# Mutating a minibinder against archaeal ribosomal protein uL14

The target is the archaeal large ribosomal subunit protein uL14.

Target sequence: MAKKARKGGHIMKGFPSRSLPKNSFVKVVDNSGAKEIKIIAVKGHVTTKKRMPAARVGDMVWGSITAGDVKIKGTVLNGVVVRAKKEYRRANGWHVQFESNGIILINADGTPKGTIIKGPVAREAIEFFPEIGKIAKSVV

Starting binder sequence: QYRNLDITIYPDYDPDDEDNPDEDERRVRRVRLDVLDLDSGVRYRLRPRNVTMRQVRRMVERLRRQ

The two are predicted to dock like this:
């Protein structure tokens, strides 16, 4: 891809900050039947210096469903962060901030469990998990 | 599709270009777009930098036409 008509110097390094720590509770914003998930682990995020693992937009998390349909509550499932309250910078120099956090559930193969995502989805989540784009109605 | 969005635009014009009579080509060092997605109730904010007002209008148009 041609470099976006212009290059920002270190723009790529502002991509996104990690703001959803392990043990936080996040709303599930798809129609999978889950309403809330507790983050147990962030896939691929290993720390070695007394830092709490934390997820960012586009990360996969492993979490326990803490609210939702009886069949799904209490289960441990994979999710992807699709929006976050912490402002972050994109490669083009823009900053993005959502007023709420949101996670959707995915299967092990990266496909979404639900068929609809409620509200806006950060573009980064679709870049890392393209199948999410099929059910995203609003991409920011 | 046309998104039901309430968008407010707060431009911070480039001081070297703030008197440009062509509003669409007027440069903005920073702009804040406050967006309320009226269907979901979710708010978000975009802060483009070093853009023209034409580019800002195209961004708004793209958000609405998803």

All structures and changes in binding described here are predictions, not measurements.

(1) The first mutant changes binder Leu63 to Phe, at a helix position that only grazes target Val139. Relative to the starting design, predicted binding is about the same. Phe63 also just grazes Val139, so the larger side chain apparently adds no useful packing. Leu63 stays.

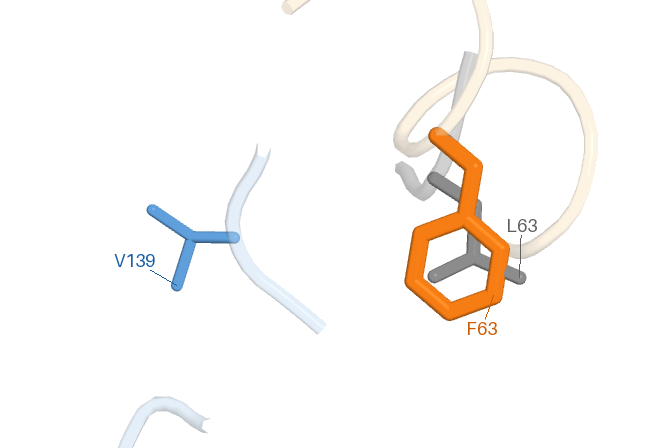
Leu63 to Phe beside target Val139, with the old side chain gray, the new one orange and the target blue. Throughout, dashed lines are the polar contacts of just the one model drawn; only those that persist from model to model count as bonds in the text.

(2) Gln66 to Tyr alters the binder's last residue, which rests against target Ser138 and Val139 and hydrogen-bonds to the Val139 backbone. With this mutation, the modelled association seems to deteriorate. The mutant cannot be placed reliably on the target, so loss of the amide's hydrogen bond is only a possible cause. Gln66 is retained.

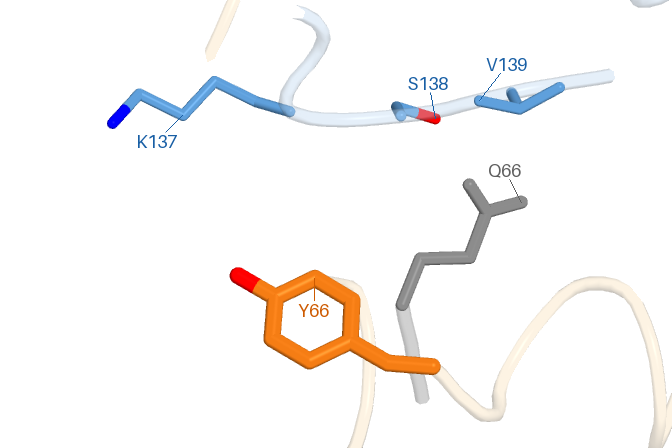
Gln66 to Tyr near target Lys137, Ser138 and Val139.

(3) Arg45 to Glu reverses a charge in the binder's third strand, where Arg45 hydrogen-bonds to target Gln97 through both backbone and side chain. The mutation has a neutral influence on predicted binding and is not kept. The side-chain bond disappears, but the backbone bond survives and binder Arg47 gains a bond to Gln97, which may compensate.

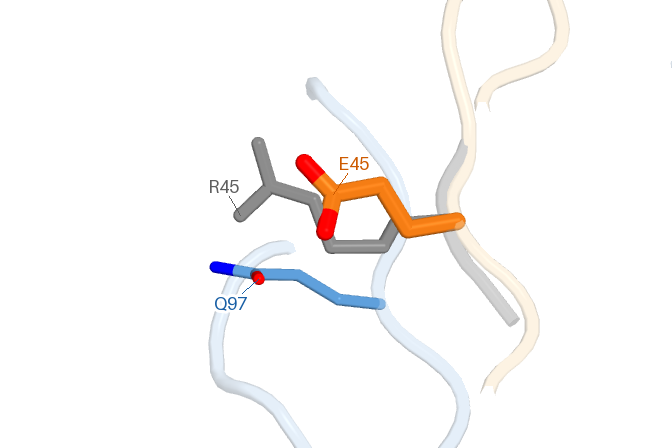
Arg45 to Glu beside target Gln97.

(4) Val42 to Ser replaces a third-strand residue that sits against target Arg83 and Pro120. Introduced into the best design so far, it produces a large loss in predicted binding. No dependable bound structure emerges, but a small polar serine probably cannot reproduce valine's nonpolar packing against the proline ring and arginine chain. Val42 stays.

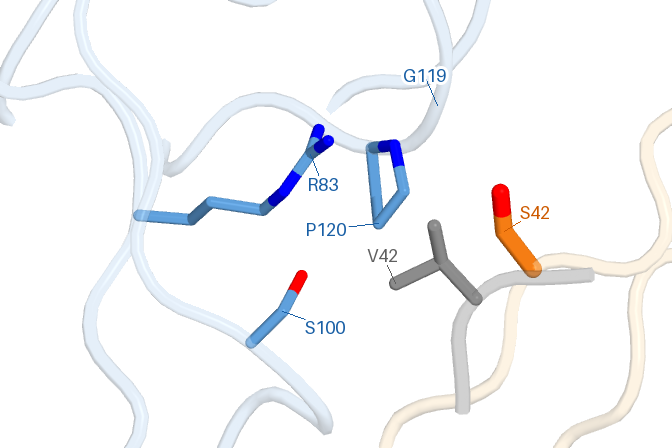
Val42 to Ser near target Arg83, Gly119 and Pro120.

(5) Tyr44 to Val shortens a residue on the same strand that contacts target Phe98, Pro120 and Val140. Predicted binding deteriorates relative to the best design so far. The mutant's placement is uncertain, though valine is plausibly too short to span this hydrophobic patch. Tyr44 remains.

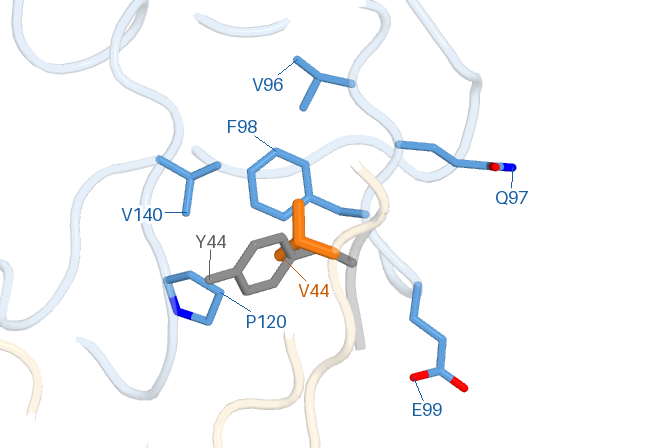
Tyr44 to Val among target Phe98, Pro120 and Val140.

(6) Asp37 to Trp enlarges a second-strand residue that lightly brushes target Gly119, Pro120 and Ser138. With tryptophan here, the computed association deteriorates sharply, and Asp37 is kept. No trustworthy complex shows why, although the bulky indole may not fit so near the target's loops.

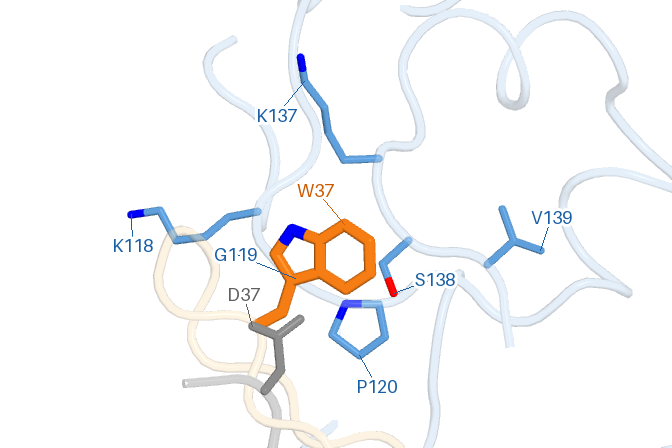
Asp37 to Trp, laid onto the earlier design's pose, near target Gly119, Pro120 and Ser138.

(7) Arg47 to Leu removes a third-strand charge that forms a salt bridge with target Glu87. The arginine also lies against target His95 and shares a backbone hydrogen bond with it. This mutation is predicted to favor binding and is carried forward. Leu47 preserves the His95 contacts and packs against Glu87. An exposed salt bridge competes with water and restrains a flexible side chain, so compact nonpolar packing may be worth more here.

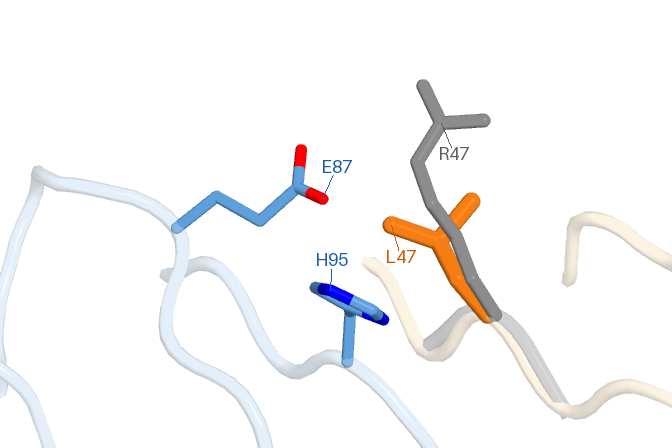
Arg47 to Leu beside target Glu87 and His95.

(8) Arg49 to Tyr, farther along the strand, changes a residue in marginal contact with target Gly93 and Trp94. Added to the Leu47 design, it produces no net change in predicted binding. Tyr49 settles against target His95, while binder Leu46 trades target Val140 for Trp94 and binder Leu63 picks up Val140. The packing seems more redistributed than improved, and Arg49 stays.

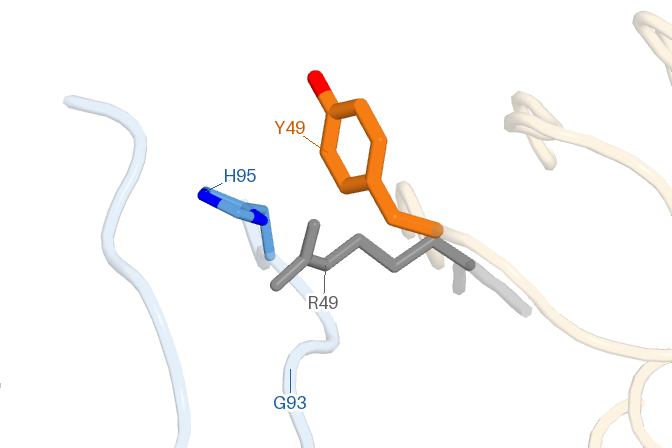
Arg49 to Tyr near target Gly93 and His95.

(9) Met59 to Glu puts a charge on the binder's helix, where methionine leans on target Trp94. Relative to the best design so far, predicted binding improves, and Glu59 is kept with Leu47. Glutamate still contacts Trp94 and adds a salt bridge to target Arg123. That pairing may outweigh the accompanying approach of binder Arg62 to the like-charged Arg123 and the loss of binder Arg45's side-chain bond to target Gln97.

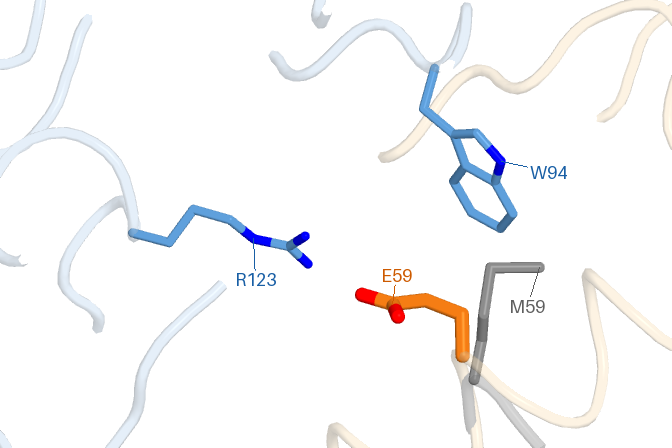
Met59 to Glu with target Trp94 and Arg123.

(10) Arg49 to Pro replaces a side chain that now skims target Glu87, Gly93 and His95. With proline, the modelled association seems to hold. Pro49 packs against target Gly93 and Trp94, but binder Leu47 loses its contact with Glu87, so gain and loss may cancel. The mutation is not adopted.

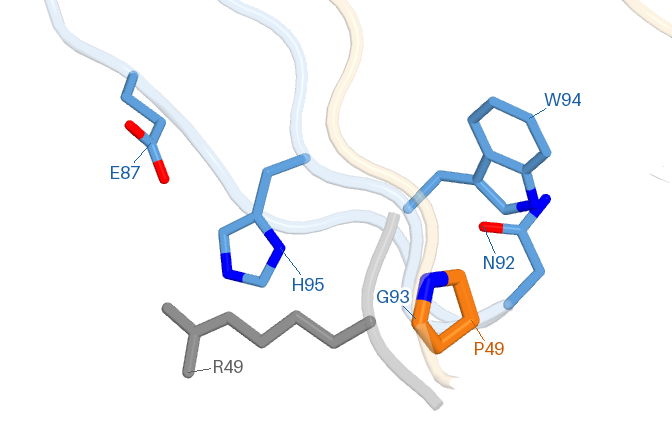
Arg49 to Pro near target Glu87, Gly93, Trp94 and His95.

(11) Pro48 to Arg exchanges a third-strand residue that rests on target Trp94. The mutation strongly favors predicted binding and joins Leu47 and Glu59. Arg48 lies along target Gly93 and Trp94 and hydrogen-bonds to the backbone of target Asn92, while binder Val31 also reaches Trp94. A fuller grip on this loop is the likely reason, perhaps helped by freeing the strand from proline's constraint. The gain comes even though binder Glu59 loses its salt bridge and binder Arg62 nears another positive charge, target Arg90.

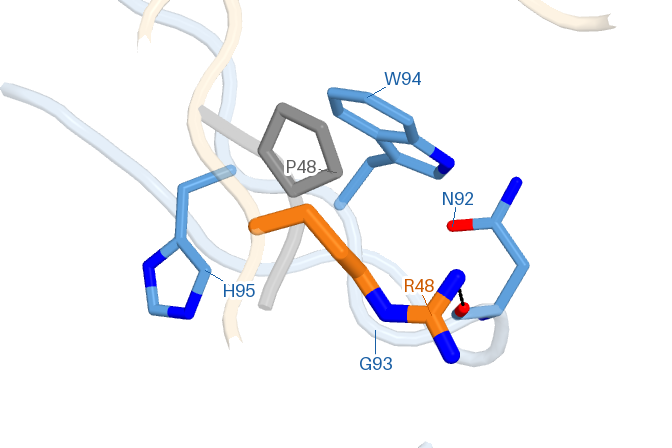
Pro48 to Arg beside target Asn92, Gly93 and Trp94.

(12) Tyr44 to Trp enlarges the ring that meets target Phe98, Pro120 and Val140. In the best design so far, it produces a loss in predicted binding. Trp44 touches the same residues, and binder Arg3 gains hydrogen bonds to target Ser138 and Val139. However, binder Leu63 and Gln66 lose their packing against target Val140 and Val139, respectively, suggesting that the larger ring unsettles the helix end. Tyr44 stays.

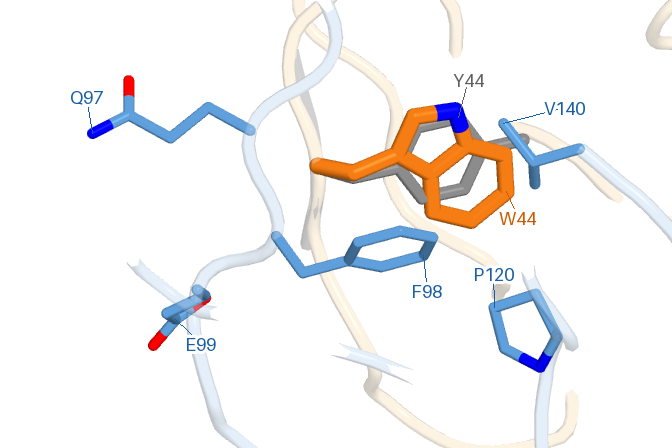
Tyr44 to Trp near target Phe98, Pro120 and Val140, with the old binder laid onto the new pose.

(13) Tyr44 to Ser removes the ring from that same target patch. Computed binding deteriorates relative to the best design so far. Ser44 reaches only target Phe98, and binder Leu47 loses its packing against target His95. New contacts from binder Leu5 and Asp37 to target Ser138 apparently do not compensate. Taken with valine and tryptophan, this suggests that tyrosine's size suits the patch, and it is retained.

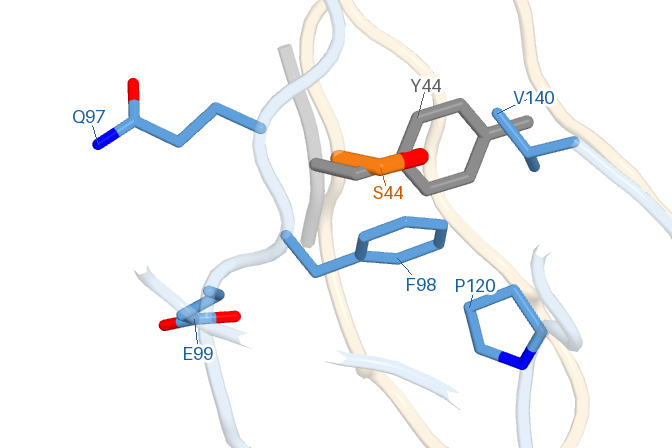
Tyr44 to Ser near target Phe98, Pro120 and Val140.

(14) Arg48 to Tyr replaces the side chain that bonds to target Asn92 and covers Gly93 and Trp94. With this mutation, the predicted association deteriorates greatly. Tyr48 keeps only the Trp94 contact, and binder Leu63 parts from target Val140. Proline likewise touched only Trp94, so arginine's reach and hydrogen bond probably set it apart. Arg48 stays.

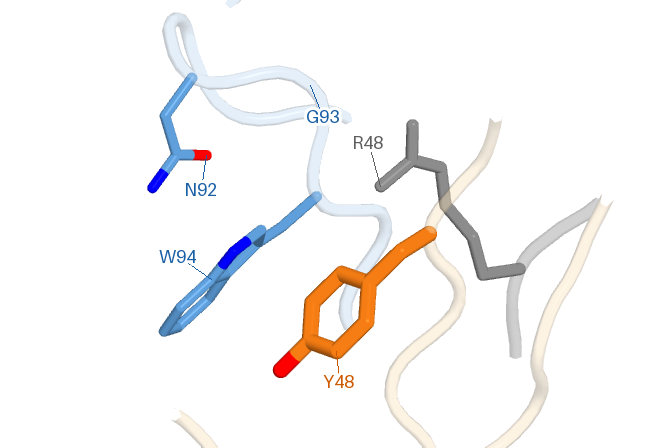
Arg48 to Tyr beside target Asn92, Gly93 and Trp94.

(15) Leu33 to Tyr alters a second-strand residue that abuts target Trp94. The mutation strongly disfavors predicted binding and is discarded. Tyr33 still meets Trp94, but the binder shifts, separating its Arg3, Val31 and Val42 from target Ser138, Trp94 and Arg83, respectively. The ring seems to fit only at the expense of contacts across the interface.

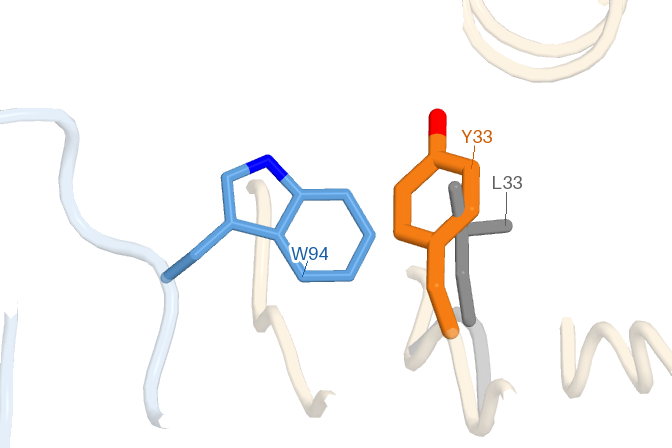
Leu33 to Tyr beside target Trp94, with the old binder laid onto the new pose.

(16) Leu47 to Asp places an acid where leucine touches target Glu87 and His95 and pairs with the His95 backbone. Introduced into the best design so far, it produces a loss in computed binding. The binder sits differently, and Asp47 makes no lasting contact with the target. Repulsion from Glu87 and lost nonpolar packing are plausible causes. Leu47 remains.

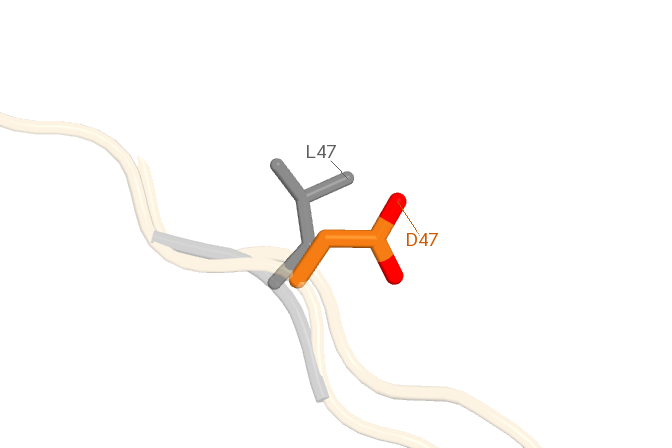
Leu47 to Asp, with the old binder laid onto the new pose.

(17) Asp37 to Glu lengthens an acid that now lies against target Pro120. Predicted binding persists essentially unchanged, so Asp37 stays. Glu37 instead touches target Gly119 and hydrogen-bonds to target Ser138, apparently an even exchange. A flexible extension may be easier to accommodate here than tryptophan's rigid bulk.

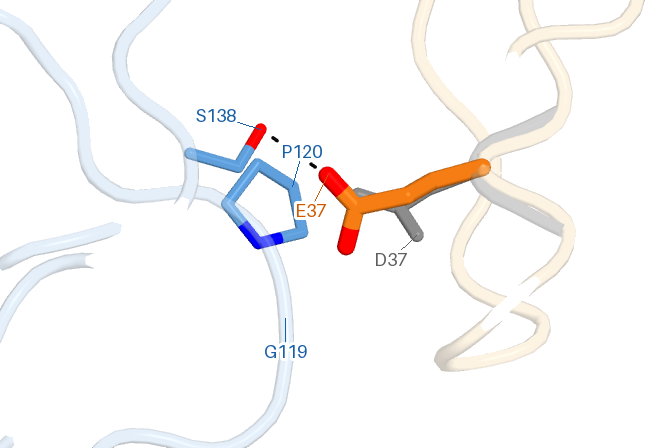
Asp37 to Glu near target Gly119, Pro120 and Ser138.

(18) Leu33 to Trp puts an indole in place of the leucine adjoining target Trp94. With it, the modelled association deteriorates severely. Trp33 maintains that contact, but the binder adopts a different pose. As with tyrosine, there seems to be too little room for an aromatic ring, and Leu33 is kept.

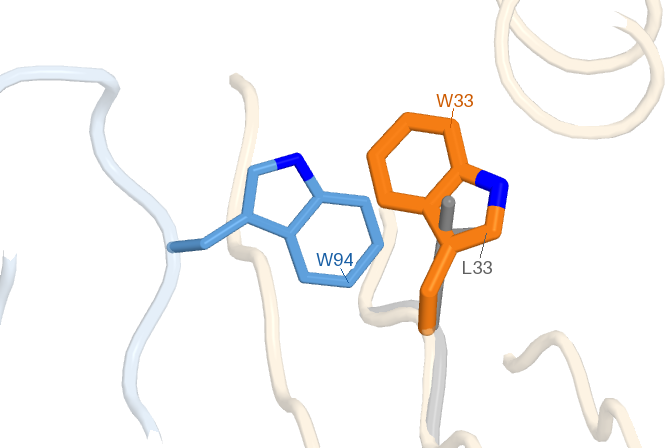
Leu33 to Trp beside target Trp94, with the old binder laid onto the new pose.

(19) Arg45 to Lys conserves the charge of a residue that now holds target Gln97 through its backbone alone. The mutation has a neutral influence on predicted binding and is not carried forward. Lys45 makes the same backbone bond, as glutamate did, suggesting that the side chain matters little.

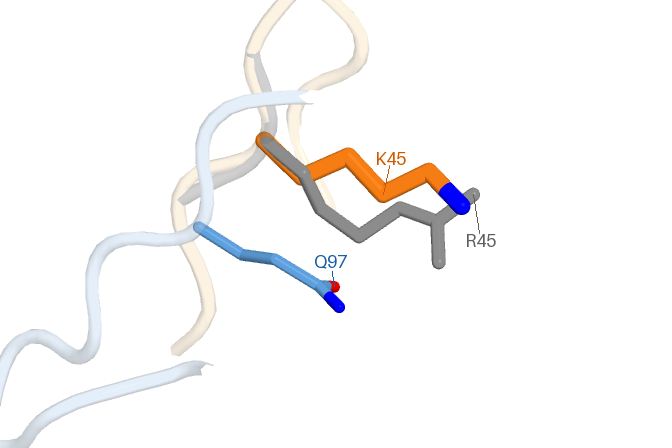
Arg45 to Lys beside target Gln97.

The best design overall combines Arg47 to Leu, Pro48 to Arg and Met59 to Glu. It is predicted to bind far better than the starting design, and its interface is modelled with confidence.

Final binder sequence: QYRNLDITIYPDYDPDDEDNPDEDERRVRRVRLDVLDLDSGVRYRLLRRNVTMRQVRREVERLRRQ

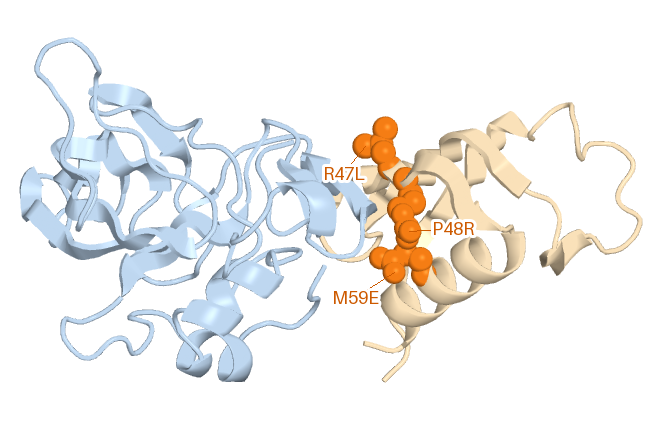
The final complex, with the target pale blue, the binder pale orange and the side chains that differ from the start as orange spheres.

Against this target, the predictions favor a binder strand whose backbone at positions 43, 45 and 47 pairs with target Glu99, Gln97 and His95. At one end, nonpolar Val42 and aromatic Tyr44 of the binder cover the patch around target Pro120. At the other, the preference is for a nonpolar leucine at 47 and a long hydrogen-bond donor, arginine, at 48. Binder Val31, Leu33 and Leu46 gather around target Trp94, where glutamate at 59 is favored over methionine, although its salt bridge does not persist. Glutamine at 66 secures the binder's tail to the backbone of target Val139.

Binder positions 45, 49 and 63 tolerate the substitutions tried, and 37 accepts either acid. The predictions argue against large aromatic rings at 33 or 37, tyrosine at 48 or 66, serine at 42, aspartate at 47, and either shrinking or enlarging the tyrosine at 44.